Scientist: The target is a DUF3805 domain-containing protein from Exiguobacterium, possibly just one domain of it. What is the site like?

Colleague: It spans several strands, a helix and nearby loops, mixing aromatic and aliphatic side chains with many acidic ones.

Scientist: Here is the target sequence: MKEYEIDGWFRLTYPEHYEYSEEEDYVSFYSTEADAQGTLQISIYESEDSQEPKQSAMSELNTFLGEFPIDVKIAPSITTETSNMTTAYASGIEDGMHLDVWSLTDGKRLLFLTYVADQVTNEKMEIESIIDSIEWT

And this is the starting design, an 86-residue minibinder: MSEEERTPEELEALLRRRFREILRRGRREGKTPREIYEELLEEARELLRRYPPELGESGAYYLQRQRGAALIIARFEDSDPELRPR

This is the structural model for those sequences.
Amino acid sequence: MKEYEIDGWFRLTYPEHYEYSEEEDYVSFYSTEADAQGTLQISIYESEDSQEPKQSAMSELNTFLGEFPIDVKIAPSITTETSNMTTAYASGIEDGMHLDVWSLTDGKRLLFLTYVADQVTNEKMEIESIIDSIEWT
Amino acid sequence: MSEEERTPEELEALLRRRFREILRRGRREGKTPREIYEELLEEARELLRRYPPELGESGAYYLQRQRGAALIIARFEDSDPELRPR
Repeated sequence: MKEYEIDGWFRLTYPEHYEYSEEEDYVSFYSTEADAQGTLQISIYESEDSQEPKQSAMSELNTFLGEFPIDVKIAPSITTETSNMTTAYASGIEDGMHLDVWSLTDGKRLLFLTYVADQVTNEKMEIESIIDSIEWT
Repeated sequence: MSEEERTPEELEALLRRRFREILRRGRREGKTPREIYEELLEEARELLRRYPPELGESGAYYLQRQRGAALIIARFEDSDPELRPR
């Protein structure tokens, strides 16, 4: 497992056969193997005021899904709640592509994550392992 | 460099520059996030149509990656004004 960190925000671990690419507004993670199926992308937001974590996480996904032409297949729901991390998840189809979306927040910081792939694959288990490894720093 | 030959890295940089131009113009003109997203995606599709062998990855995988980027870039503050990108 390799480690990635943004100082003062989060760290995560990802498989050895993955790489990342940093852009101004997000970071991408993807498999370098020939059968790679999709790309995980993570973007970072902060609230001007502290917010209730469940409401924030759910609101972010509902707003996102209502604004873009996404055929929702799994409606937003809270999948994880710890003392400092609340995670919401939804899934759908956008222009024929599989889309998973997560919102992770502590009420002040929010990570918005998307996984876009040609189809639902076993690669998603690796993606979920990356997401499960995320810790605030 | 010549207009006739571009590396995959140069083509990616060109697309990112055009994404920035589309975003800046769209915000200045008051376009919605959905309108900006559709322009970004069409630019990525156009680039794929013109340079499929030169992208360094399969055309489907390239478009998939650029679709994710376009969704992130377009969703900015106009979709949730209480959040600010870092």

Colleague: Keep in mind that every structure and binding outcome here is a model's prediction, not an experimental finding. Each step is compared with the baseline, the best design so far.

Scientist: What does Arg65→Thr do, in the binder's third helix?

Colleague: It ranks worse. Arg65 rests against target Thr39, and its backbone hydrogen-bonds to Gln41. The variant has no reliable pose, but a short, branched threonine may suit this helical position poorly.

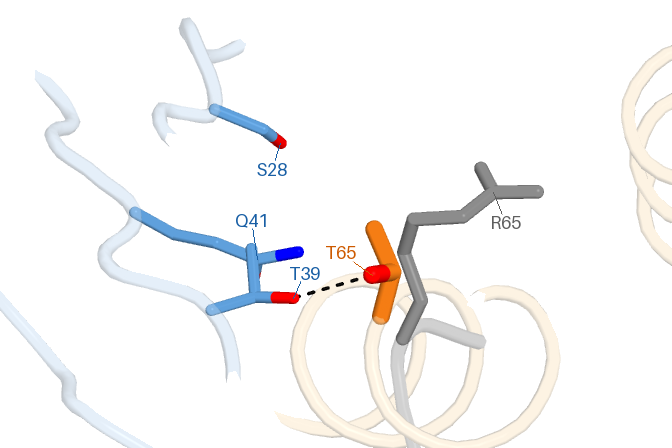
Binder Arg65→Thr is shown near target Thr39 and Gln41, with the old side chain gray, the new one orange and target residues blue. These views use one predicted model apiece and draw its polar contacts as dashes; some don't hold up in repeat predictions, and the text doesn't count them.

Scientist: And next door, Gln64→Val?

Colleague: That also ranks worse. Gln64 lies against target Met97, Val116 and Ala117, hydrogen-bonding to Asp118 and the Gln37 backbone. The variant's placement is uncertain, though valine's side chain cannot make those bonds.

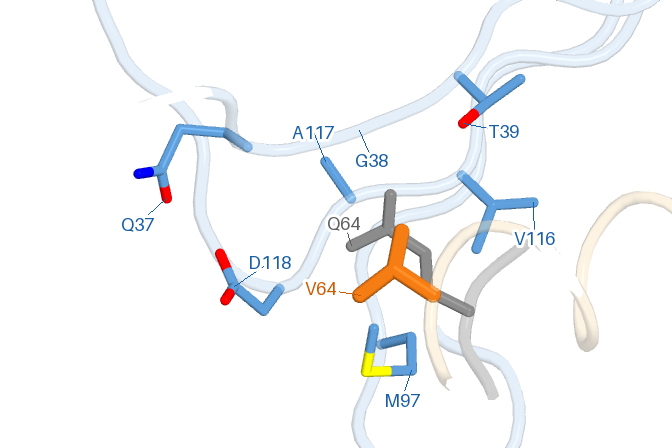
Binder Gln64→Val is shown with target Gln37, Met97, Val116 and Asp118.

Scientist: How about Arg84→His, in the binder's tail?

Colleague: The design ranks worse. Arg84 pairs backbones with target Glu46 and forms a salt bridge with Glu48. No dependable pose emerges for histidine, which is shorter and mostly neutral, so it may lose that bridge.

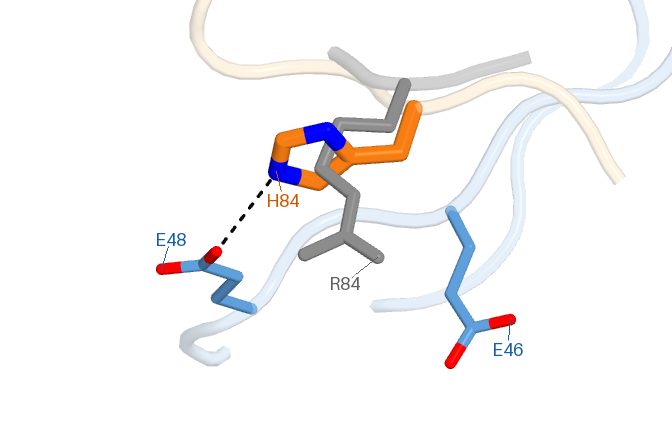
Binder Arg84→His appears beside target Glu46 and Glu48.

Scientist: What happens with Arg65→Lys?

Colleague: It ranks about the same, so the baseline stays. Lysine keeps the backbone bond to target Gln41, while the Thr39 contact goes, as does binder Arg84's packing against Glu48. Those contacts seem dispensable, and a long, flexible, positive side chain appears sufficient at 65.

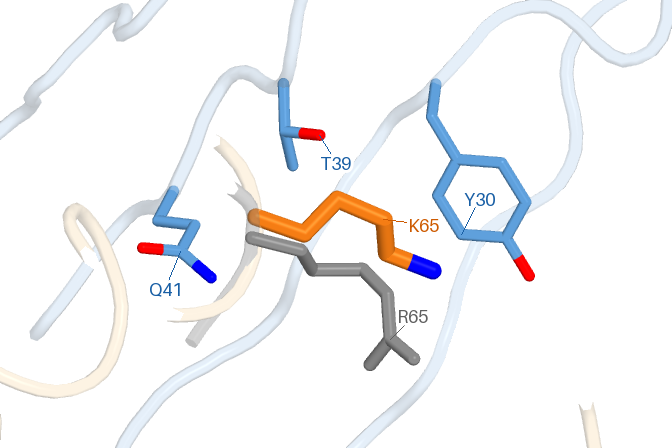
Binder Arg65→Lys is shown with target Tyr30, Thr39 and Gln41.

Scientist: Take Ala60→Asn and Arg65→Tyr in the third helix, with Leu83→His in the tail.

Colleague: Together they rank worse. Ala60 has no consistent target contact, Arg65 meets Thr39 and Gln41, and Leu83 nestles against Tyr45, Glu46, Ser47 and Glu60. With three mutations and an uncertain pose, none can be singled out.

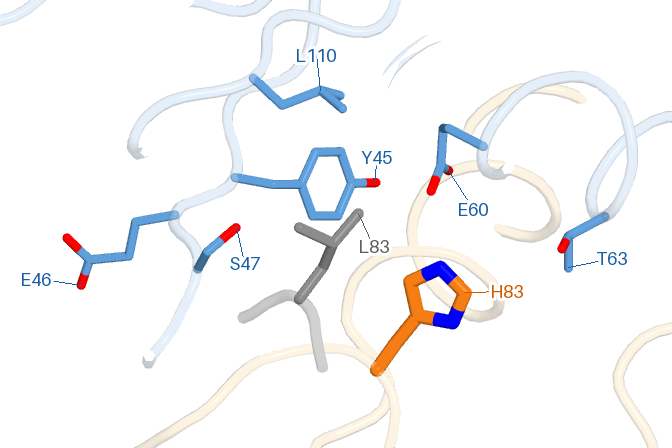
Binder Leu83→His is shown near target Tyr45, Glu46, Ser47 and Glu60, with the variant laid onto the earlier design's pose.

Scientist: What about Arg20→Lys in the first helix, plus Gln64→Glu and Arg67→Glu in the third?

Colleague: This set ranks worse and cannot be placed reliably. In the baseline, Arg20 forms a salt bridge with target Glu24, Arg67 with Glu94 and Asp95, and Gln64 hydrogen-bonds to Asp118. Two new acids facing acidic partners plausibly cause repulsion, though no mutation is isolated.

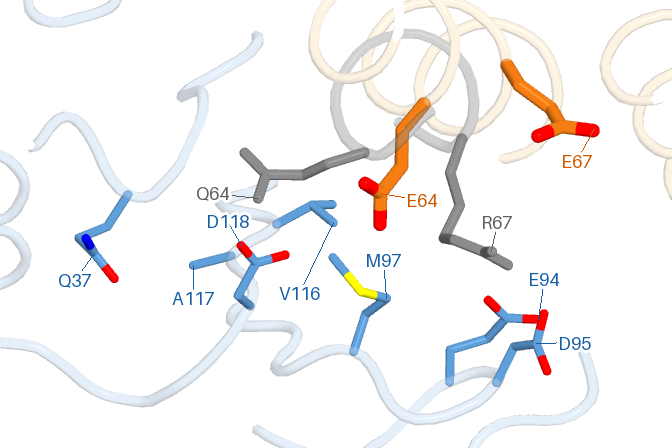
Binder Gln64→Glu and Arg67→Glu are shown near target Glu94, Asp95 and Asp118, with the variant laid onto the earlier design's pose.

Scientist: And Arg16→Gln, Tyr37→Glu and Arg86→Gly?

Colleague: They rank far worse. Arg16, in the first helix, pairs with target Glu23. Tyr37, in the second, touches Phe68 and hydrogen-bonds to Glu94. Terminal Arg86 lies against Trp9 and pairs backbones with Ile44. The variant has no trustworthy pose, and disturbing three separate anchors may be too much.

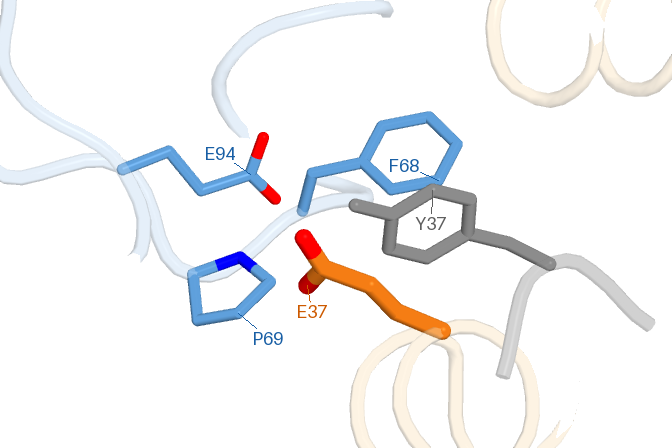
Binder Tyr37→Glu appears with target Phe68, Pro69 and Glu94.

Scientist: How does Gly68→His fare, in the third helix?

Colleague: It ranks worse. Gly68 only grazes target Gln41 and Val116. The new pose is uncertain, but the helix probably sits too close to the strands here to admit a ring.

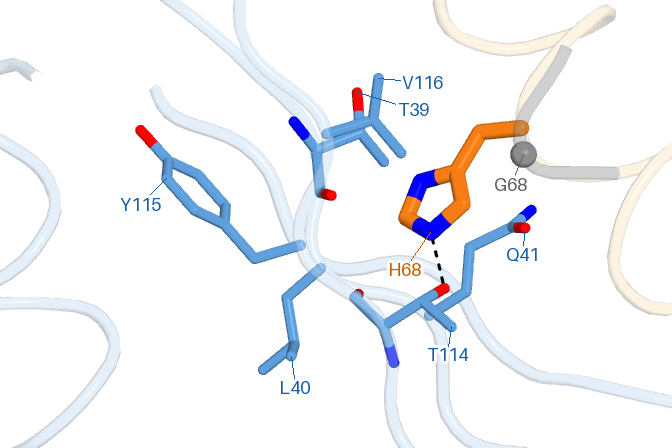
Binder Gly68→His is shown with target Thr39, Gln41, Thr114 and Val116.

Scientist: One turn along, what does Leu71→Tyr do?

Colleague: It ranks far better and becomes the baseline. Leucine touches target Phe64 and Phe68. Tyrosine keeps both, reaches Ile70 and Leu99, and hydrogen-bonds to Glu94. Its ring likely fills the hydrophobic pocket more fully while its hydroxyl finds a polar partner. Elsewhere, binder Tyr37 gains contact with Pro69, and Arg75 stops packing against Tyr45.

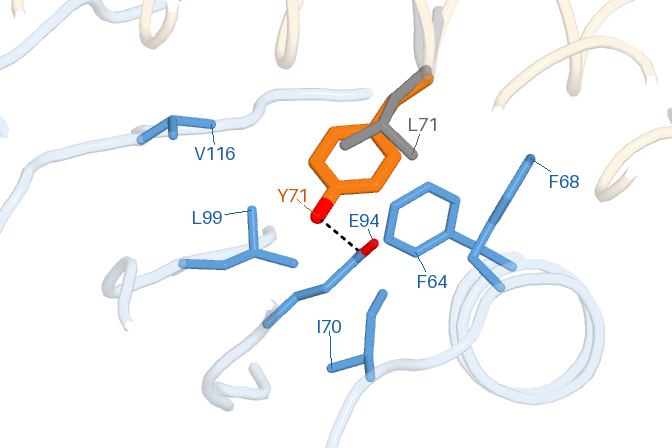
Binder Leu71→Tyr is shown among target Phe64, Phe68, Ile70, Glu94 and Leu99.

Scientist: With Tyr71 in place, what about Arg67→Lys?

Colleague: That ranks worse. Arginine bridges both target Glu94 and Asp95, whereas lysine bridges only Glu94, although both touch Met97. Arginine's broad charged tip seems better suited to engaging two acids at once.

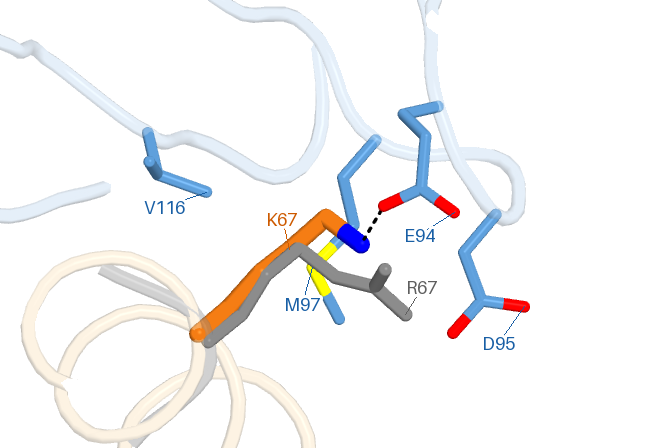
Binder Arg67→Lys appears beside target Glu94, Asp95 and Met97.

Scientist: And Tyr71→Trp?

Colleague: It ranks far worse, with no reliable pose. Tyrosine fits among target Phe64, Phe68, Ile70 and Leu99 while bonding to Glu94. Tryptophan is bulkier and lacks the hydroxyl, so it may overfill the pocket or miss that bond.

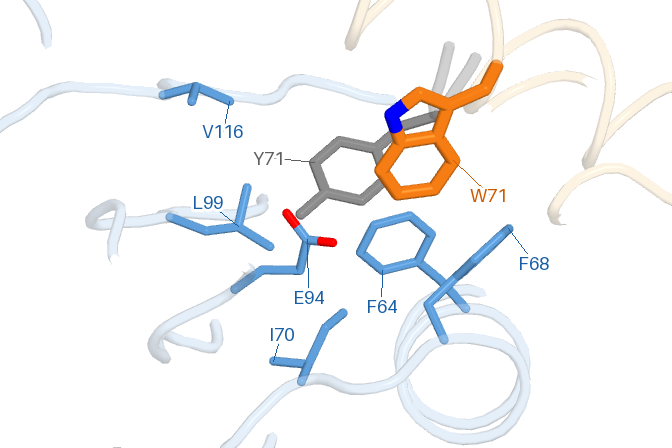
Binder Tyr71→Trp is shown among target Phe64, Phe68, Glu94 and Leu99.

Scientist: What comes of Arg16→His, Ala69→Ile and Arg75→Asn?

Colleague: The trio ranks far worse. In this baseline Arg16 hydrogen-bonds to target Tyr26, which Ala69 in the third helix also touches. Just past that helix, Arg75 bonds to Tyr45, pairs with Glu60 and lies against Phe64, Phe68 and Phe112. Lost reach at 75 or crowding at 69 could matter, but the pose is uncertain and the effects are inseparable.

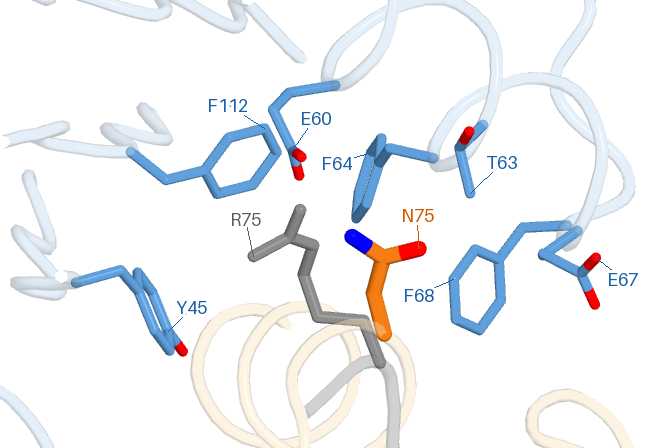
Binder Arg75→Asn is shown with target Tyr45, Glu60, Phe64, Phe68 and Phe112.

Scientist: Back in the tail, how does Arg84→Gln do?

Colleague: It ranks far worse. Arg84 now makes both its backbone bond and its salt bridge with target Glu46. The variant cannot be placed dependably. As with histidine, losing the charge may hurt when nothing compensates.

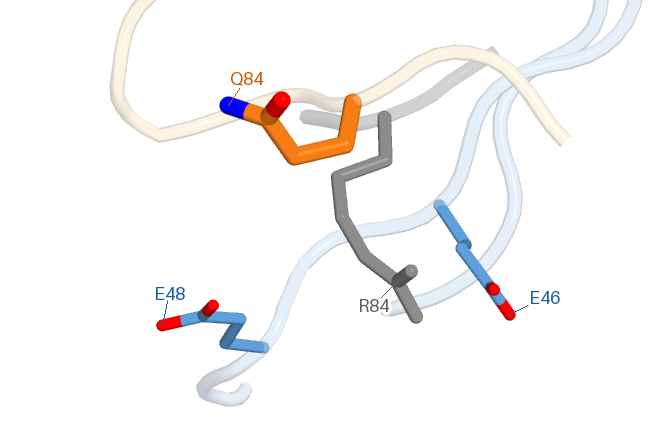
Binder Arg84→Gln appears beside target Glu46 and Glu48.

Scientist: What about Pro81→Tyr, Leu83→Pro and Arg84→Val together?

Colleague: They rank better, and all three enter the baseline. Pro81 has no stable contact, but Tyr81 settles among target Tyr45, Gln51, Leu110 and their neighbours, hydrogen-bonding to Ser56, Thr105 and the Gly107 backbone. Pro83 keeps only Tyr45 of leucine's partners. Val84 gives up the salt bridge and takes over binder Arg86's contact with Trp9 and backbone pairing with Ile44. The tail seems to shift along the strand, giving position 84 a more hydrophobic setting, though no single mutation can be credited.

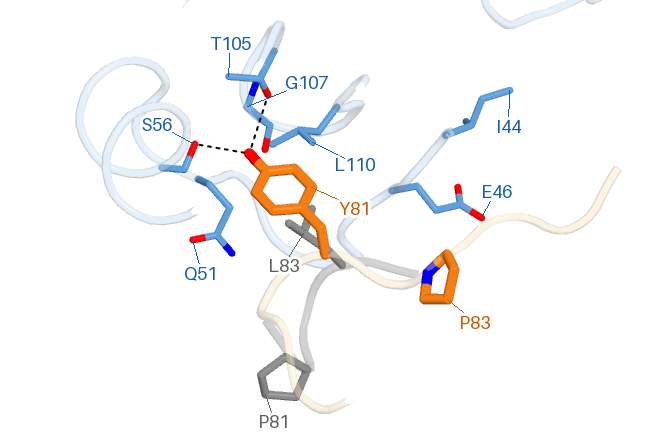
Binder Pro81→Tyr and Leu83→Pro are shown near target Glu46, Gln51, Ser56, Thr105 and Leu110, with the old binder laid onto the new pose.

Scientist: And Tyr81→Ile?

Colleague: The ranking is about level, so Tyr81 stays. Isoleucine retains only target Tyr45 and Leu110 and loses tyrosine's hydrogen bonds. Those bonds therefore seem unnecessary, and modest hydrophobic contact may be enough.

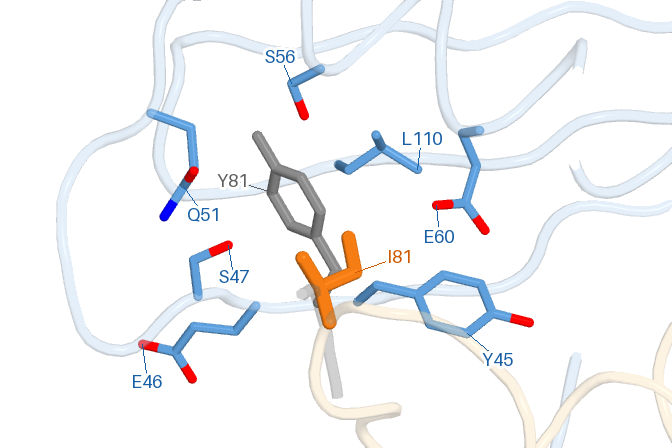
Binder Tyr81→Ile is shown with target Tyr45, Gln51, Ser56 and Leu110.

Scientist: What does Phe76→Ser do, in the loop after the third helix?

Colleague: It ranks better and is carried forward. Phenylalanine leans on target Tyr45, while serine hydrogen-bonds to Glu67 through both side chain and backbone. A small polar residue may let the loop settle against the target's helix. Binder Arg65 also regains Thr39, and Tyr81 touches Arg109 but loses its Gly107 bond.

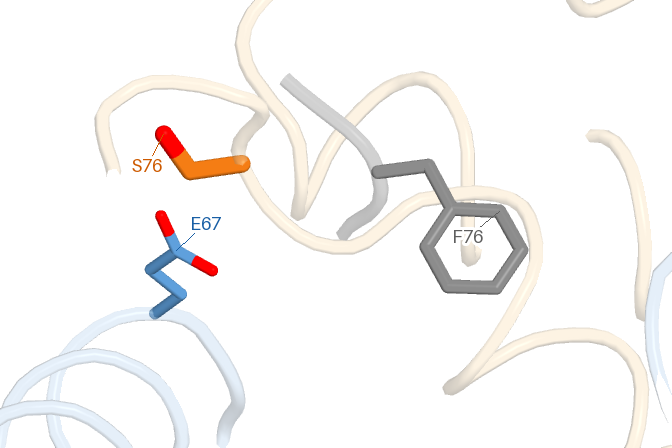
Binder Phe76→Ser appears beside target Glu67, with the old binder laid onto the new pose.

Scientist: Which design comes out best overall?

Colleague: The one carrying Leu71→Tyr, Phe76→Ser, Pro81→Tyr, Leu83→Pro and Arg84→Val. It ranks far better than the start, and its predicted interface is confident.

Its sequence is: MSEEERTPEELEALLRRRFREILRRGRREGKTPREIYEELLEEARELLRRYPPELGESGAYYLQRQRGAAYIIARSEDSDYEPVPR

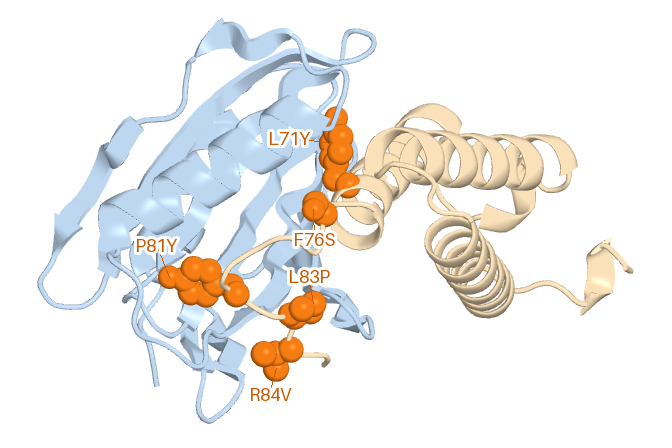
The final complex shows the target in pale blue and the binder in pale orange, with side chains that differ from the start as orange spheres.

Scientist: So what does this target want from a binder?

Colleague: The predictions favor a third helix lying close to the strands, with Tyr71 filling the pocket by target Phe64 and Phe68 and bonding to Glu94. Around it they favor Arg67 for target Glu94 and Asp95, hydrogen-bonding Gln64, tiny Gly68, and arginine or lysine at 65. Binder Tyr37, Tyr61 and Arg75 also make persistent contacts, though none is tested alone.

Beyond the helix, they favor small, polar Ser76 and a tail paired with the target's strand, with tyrosine or isoleucine at 81 alongside Pro83 and Val84. They disfavor tryptophan at 71, histidine at 68, short branched residues at 64 or 65, lysine at 67, histidine or glutamine at 84 in the original tail, and probably acids facing the target's own.